The binder covers a mostly helical surface of a nucleoside deaminase from Microbacterium sp. A helix near the enzyme's N terminus offers a patch of alanines and leucines edged with acidic side chains, and nearby loops and a helix near the C terminus add more negative charge.

The target sequence is: MLRVAKDEALAGLAEGGIPIGAALFDSAGRLLGSGHNRRVQDDDAAMHAETAAFHAAGRQRSYRDTTMVTTLSPCWYCSGLVRQFGIGRVIVGDDVSFLGGQDWLAENGVEVIVVNDPELISLMGAFIRDDPTLWNEDIGEG

The starting design, an 82-residue minibinder, is: SENLSPEEKKARLKKAKVKMMKAFETGEDPDVDEFAEEDLDKLIAMNEKNMEKASPKRREFHKKFRDFVKKVRKKLLKKKQQ

The predicted pose of the binder on its target:
Amino acid sequence: MLRVAKDEALAGLAEGGIPIGAALFDSAGRLLGSGHNRRVQDDDAAMHAETAAFHAAGRQRSYRDTTMVTTLSPCWYCSGLVRQFGIGRVIVGDDVSFLGGQDWLAENGVEVIVVNDPELISLMGAFIRDDPTLWNEDIGEG
Amino acid sequence: SENLSPEEKKARLKKAKVKMMKAFETGEDPDVDEFAEEDLDKLIAMNEKNMEKASPKRREFHKKFRDFVKKVRKKLLKKKQQ
């Protein structure tokens, strides 16, 4: 699961974007959709990795037993997406570089699994150091 | 059957992005036979376009990556001509 999100983050970086990836899986572990942050590529501030993955999954009858895998702790509105559609589990690759709404998710019945992959932490840390202005823009602090 | 579908070309391009970025970060030369020239051209163009939006430090990163991709592209063309 996390490998798919990691590959999305790398693809985004190769395009010149913010290296954040995500993927949505069904209860059988099949990939429903994956995506990465599109702020730079599409000039789309609302297209975070989680929203891109959700969008790529298309209309599903239910999201109840799905898992959202993301390379970085989900921000506030992506956490809202998880809650709104009843996504039951979130796997987080990095909660060191940024901590968004995952505690709120855990307090409200979402299973949160934190992996803290060193490669993902290093990747995101380097990006934040190299372009803090773009990062602050993406988290609403620019 | 000789032509890839739009979906197959999109998947191939995504794999090329991942492979190229991994090679760039490690400093290892990739196997040029793993890439289609069309995909390397697209990756170069994407980075050139997005450099205009980047901070000076991030722009330098993209220039280095683009130049790395151009180097691989030259190796691919040279191998095809032998």

All structures and binding effects described here are inferred by computation, not observed in experiments. Each round mutates the running best, which at first is the starting design.

Round 1 changes L to Y at position 43, where the leucine in binder helix 2 rests against target A14. With this mutation, the binder is predicted to grip the target far worse. No reliable bound arrangement emerges, perhaps because a large, polar-tipped ring cannot fit where leucine does.

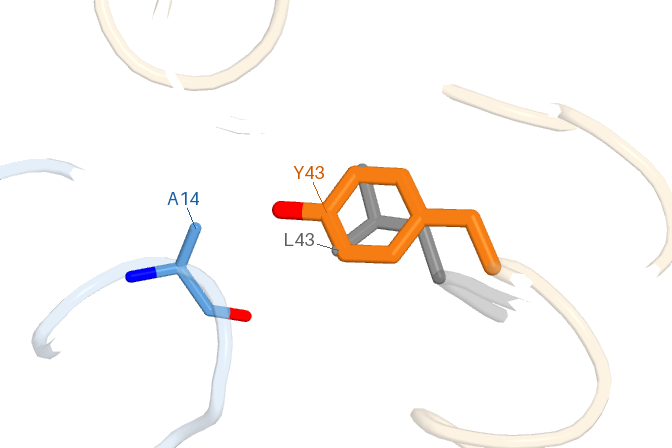
L to Y at position 43 beside target A14, with the old side chain gray, the new one orange and the target blue. Dashes in these pictures mark polar contacts in a single prediction; the text counts only contacts that most of the models share.

Round 2 tries L to F at position 43, replacing the same contact with target A14. Carrying phenylalanine, the binder is impaired in predicted binding relative to the running best. The ring still meets target A14, and the loss is milder than with tyrosine. Aromatic bulk seems unwelcome here, and the hydroxyl may add a further cost.

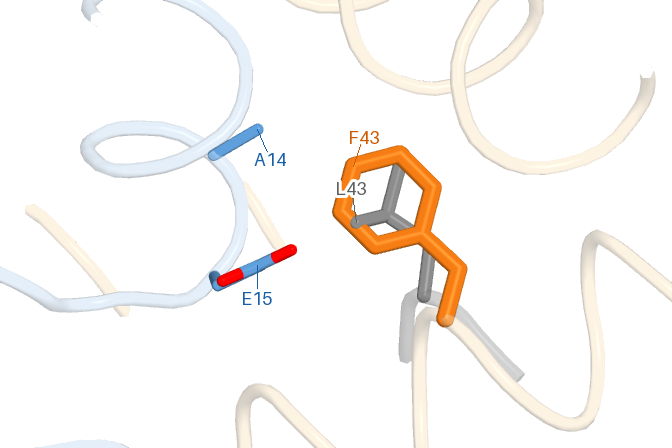
L to F at position 43, with target A14 and E15.

Round 3 combines R to E at position 58 with H to N at position 62, both in binder helix 3. The arginine lies against target F127 and D131, and the histidine against target G16. With both mutations present, the binder's hold is expected to loosen greatly. The variant cannot be placed with confidence. Glutamate may be repelled by target D131, but the two effects cannot be separated.

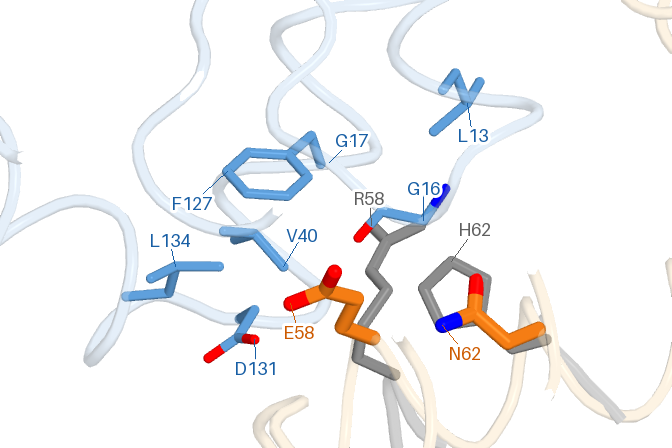
R to E at position 58 and H to N at position 62, laid onto the earlier design's pose, with target residues including G16, F127 and D131.

Round 4 changes K to L at position 17 in binder helix 1. The lysine runs along target A11, A14 and E15 and forms a salt bridge with that glutamate. In this variant, the modelled association is far weaker than in the running best. Its contacts are uncertain, but leucine plausibly fails because it offers hydrocarbon without a charged tip.

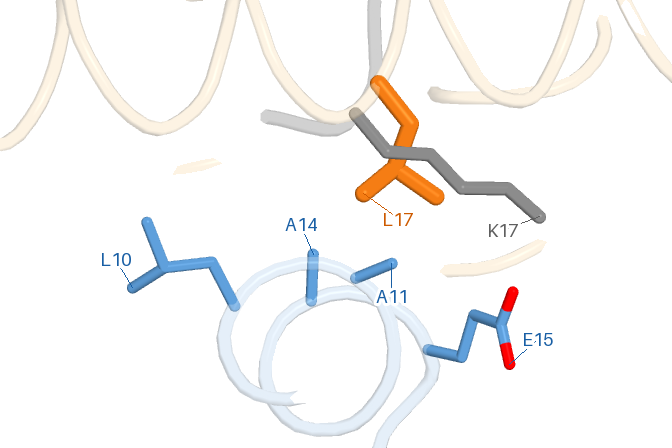
K to L at position 17, with target L10, A11, A14 and E15.

Round 5 pairs M to G at position 21 with K to E at position 53. The methionine covers target L13 and A14, while the lysine hydrogen-bonds to the backbone of target V40 and pairs with target D43. Predicted affinity stands below that of the running best, and no dependable complex results. Lost nonpolar contact, a helix loosened by glycine or repulsion from target D43 could each contribute.

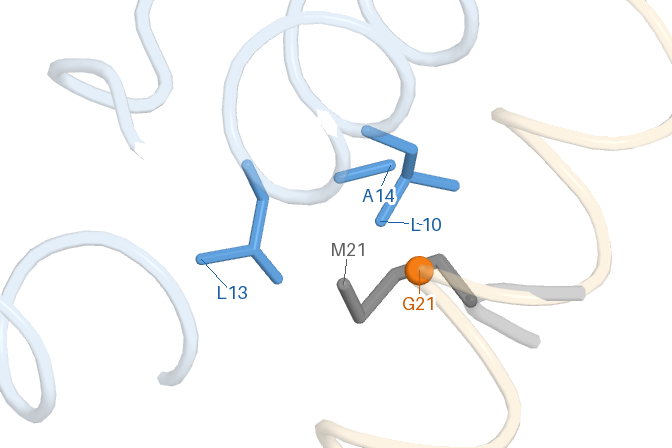
M to G at position 21, with target L10, L13 and A14.

Round 6 makes M to W at position 21, again replacing the methionine over target L13 and A14. With tryptophan, the computed grip is far worse. The binder finds no convincing seat, which suggests that a rigid double ring cannot follow this surface as flexible methionine does.

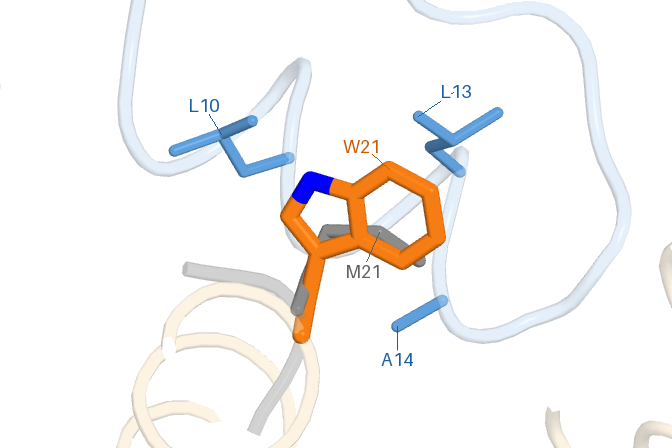
M to W at position 21, with target L10, L13 and A14.

Round 7 joins K to R at position 17 with R to Q at position 58, altering the partner of target E15 and the side chain against target F127 and D131. Carrying both, the binder is severely impaired in predicted binding. Its placement is unresolved, and either the broader group at position 17 or the lost charge at position 58 could be responsible.

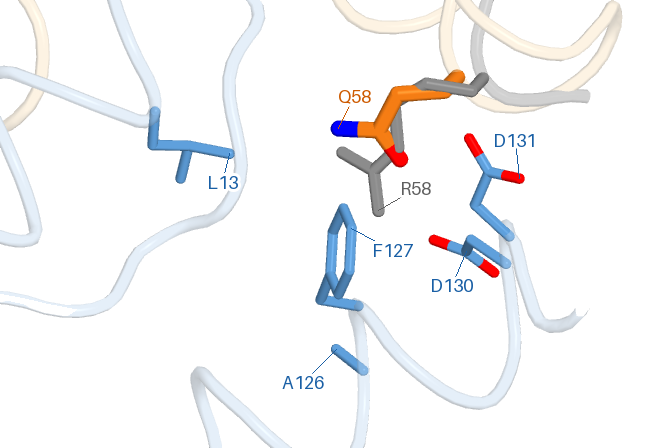
R to Q at position 58, with target residues including F127, D130 and D131.

Round 8 changes E to Y at position 25, where the glutamate in binder helix 1 only grazes target L10, L13 and L123. With tyrosine present, the hold is expected to stay about the same. The ring settles against target L13 and L123, yet the added contact brings no clear gain, and the mutation is not kept.

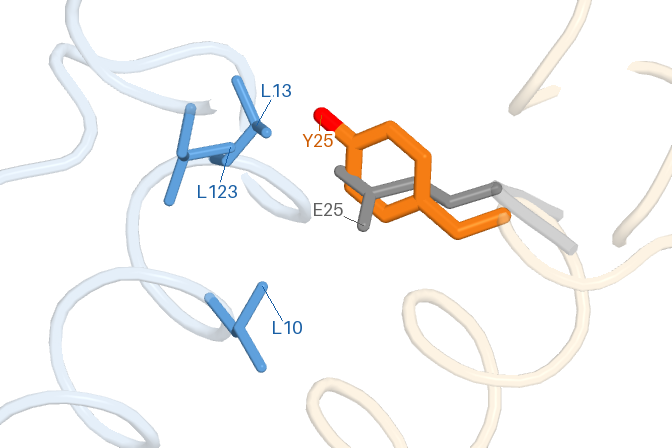
E to Y at position 25, with target L10, L13 and L123.

Round 9 makes K to H at position 57, whose lysine leans on target D130 and forms a salt bridge with it. In this variant, the modelled association is about as strong as in the running best. Histidine stays against target D130 and hydrogen-bonds to it, which may compensate for the salt bridge. Lysine is retained.

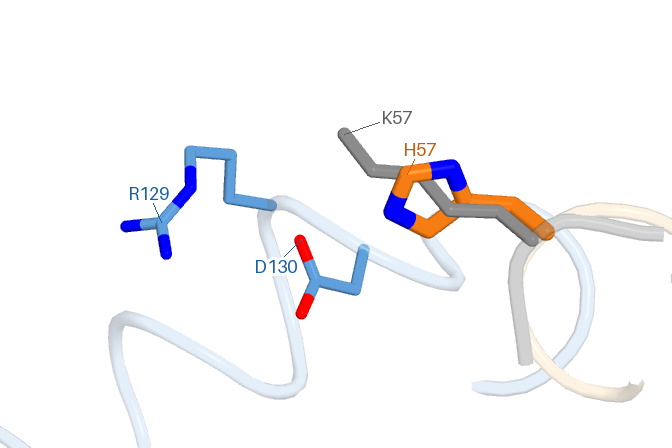
K to H at position 57, with target R129 and D130.

Round 10 takes K to R at position 17 alone, replacing the lysine across target A11, A14 and E15. Predicted affinity falls below that of the running best, with no trustworthy bound geometry. Since both leucine and arginine lose ground, the site probably needs lysine's slender shape as well as its charge. The larger loss in round 7 suggests that binder R58 also matters.

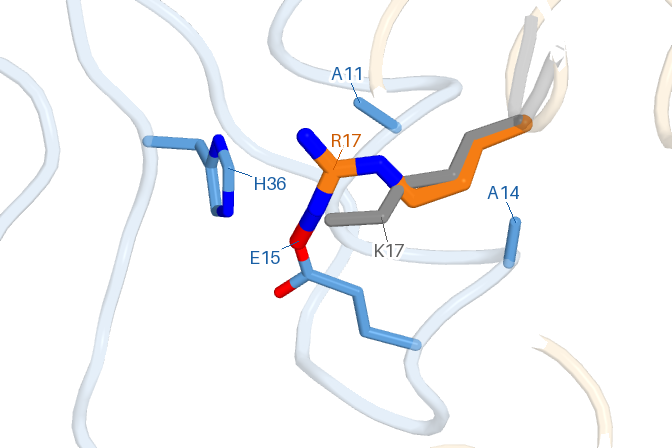
K to R at position 17, with target A11, A14, E15 and H36.

Round 11 combines K to Y at position 53 with S to N at position 55. The lysine engages target V40 and D43, and the serine, in a binder loop, hydrogen-bonds to target D131. With this pair present, the hold is expected to loosen. The new contacts cannot be assigned. As in round 5, the charge facing target D43 is removed, but neither round isolates that change.

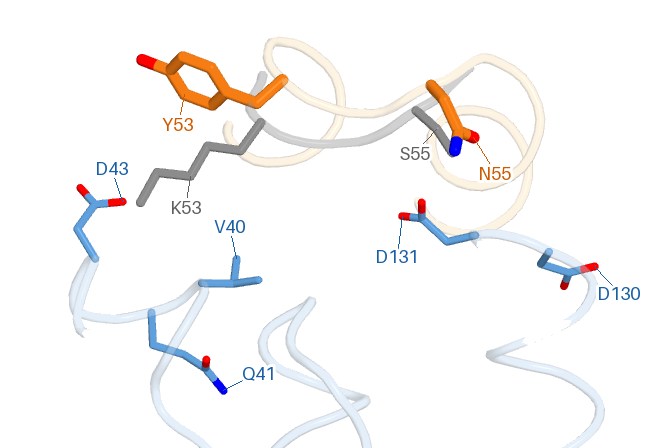
K to Y at position 53 and S to N at position 55, with target V40, Q41, D43, D130 and D131.

Round 12 changes N to L at position 47, where the asparagine in binder helix 2 hydrogen-bonds to the backbone of target A14. In this variant, the modelled association is stronger, and it becomes the running best. Leucine only brushes target A14, E15 and G16. However, binder S55 now nestles against target D131, hydrogen-bonds to it through its own backbone, and gains a hydrogen bond to the backbone of target D130. The benefit may therefore come from a small shift in how the binder sits.

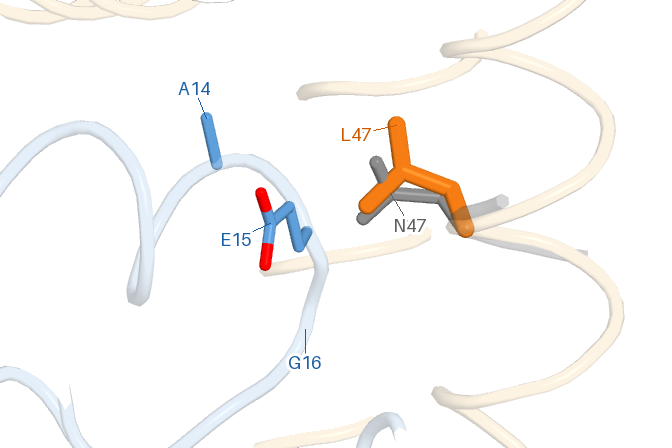
N to L at position 47, with target A14, E15 and G16.

Round 13 repeats K to L at position 17 on this new background, where the lysine still spans target A11, A14 and E15. Predicted affinity stands far below that of the running best. Again no secure placement emerges, consistent with a continuing need for the salt bridge to target E15.

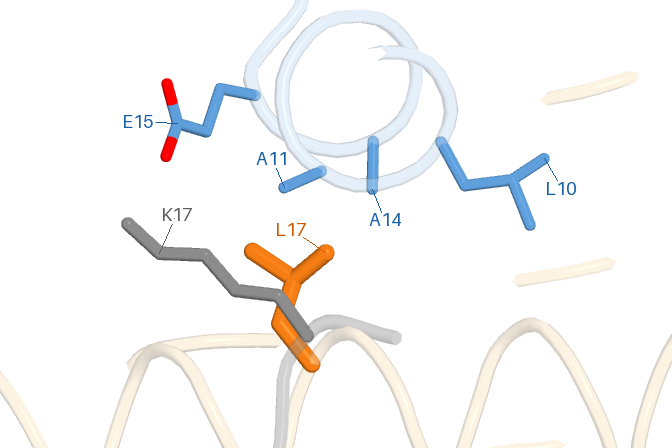
K to L at position 17, with target L10, A11, A14 and E15.

Round 14 makes K to A at position 49, trimming a lysine in binder helix 2 that scarcely reaches target Q41. With alanine, the binder is predicted to grip about the same. The new residue has no lasting target contact, and binder K14 loses a hydrogen bond to target S34. Neither interaction appears important, and the mutation is set aside.

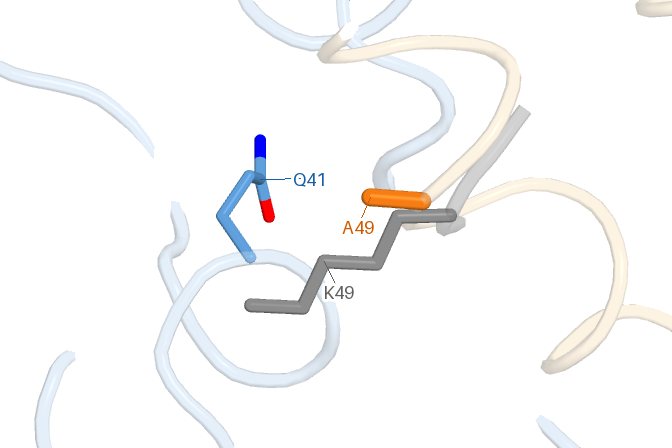
K to A at position 49, with target Q41.

Round 15 changes V to L at position 18, where the valine sits against target D7 and A11. Carrying leucine, the binder is greatly impaired in predicted binding. Leucine keeps those contacts and adds target L10, but packing is lost between binder K17 and target A11, binder K22 and target L10, and binder H62 and target L13. The longer side chain probably props the surfaces apart.

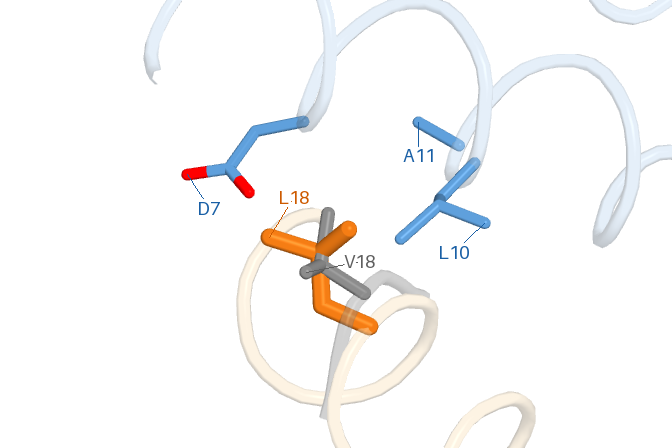
V to L at position 18, with target D7, L10 and A11.

Round 16 makes M to Q at position 46, where the methionine in binder helix 2 lies against target E15. With glutamine present, the hold is expected to tighten, and the mutation joins binder L47 in the running best. Glutamine keeps the contact, although binder K14 loses its hydrogen bond to target S34. The contacts do not explain the gain, but an amide may suit a charged neighbour better than methionine does.

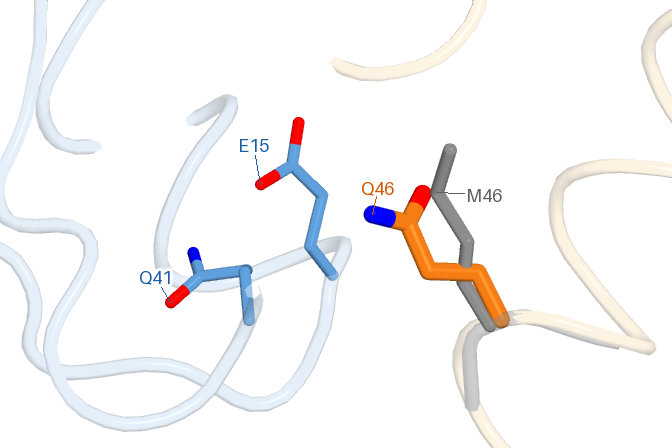
M to Q at position 46, with target E15 and Q41.

Round 17 pairs K to E at position 22 with F to R at position 61. The lysine forms a salt bridge with target D7 and touches target L10, while the phenylalanine rests on target L13. Predicted affinity stands above that of the running best, so both are kept. Binder E22 still touches target L10 and now pairs with target R3, despite the like charge of target D7 nearby. Binder R61 makes no persistent target contact. Elsewhere, binder M21 gains contact with target L10, and binder N50 with target Q41. The new salt bridge and packing may outweigh the losses, but neither mutation can be credited alone.

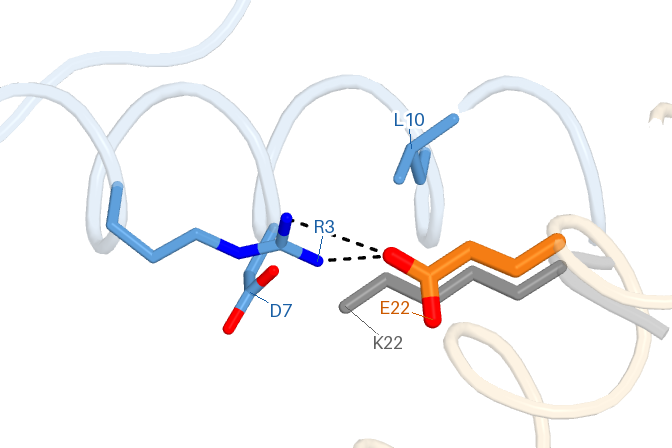
K to E at position 22, with target R3, D7 and L10.

The overall best design carries K to E at position 22, M to Q at position 46, N to L at position 47 and F to R at position 61. It is predicted to bind far better than the start, with a confidently modelled interface.

Its sequence is: SENLSPEEKKARLKKAKVKMMEAFETGEDPDVDEFAEEDLDKLIAQLEKNMEKASPKRRERHKKFRDFVKKVRKKLLKKKQQ

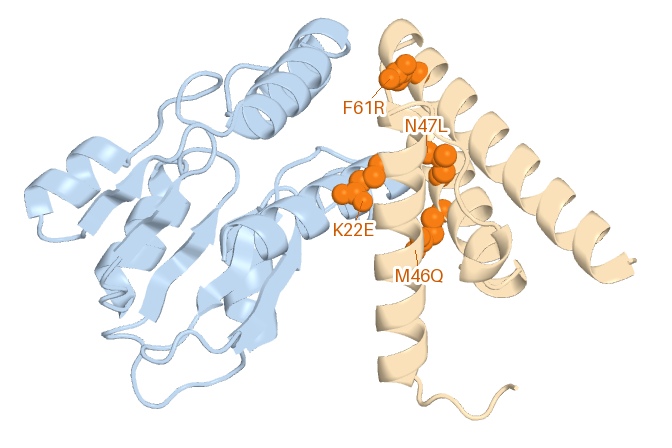
The whole final complex, with the target pale blue, the binder pale orange and the side chains that differ from the start as orange spheres.

The predictions favor a binder that fits closely over the target's nonpolar patch of L10, A11, L13 and A14. On the binder, that means valine at position 18, methionine at 21 and leucine at 43, supported by the untested F65. Every enlargement tried at those three positions weakens predicted binding, even one that adds a contact.

Around the patch, the predictions favor positive side chains facing the target's acids. The clearest case is binder K17 against target E15, where neither leucine nor arginine substitutes. Binder R58 near target D130 and D131, K53 near target D43, and the hydrogen-bonding S55 also appear worth keeping, though that evidence comes from paired mutations. Binder positions 25, 49 and 57 tolerate the changes tried. The modelled gains come with leucine at 47, glutamine at 46, and glutamate at 22 together with arginine at 61. The changes to avoid are extra bulk in the closely fitted centre and loss of the positive charges facing target E15, D43 and D131.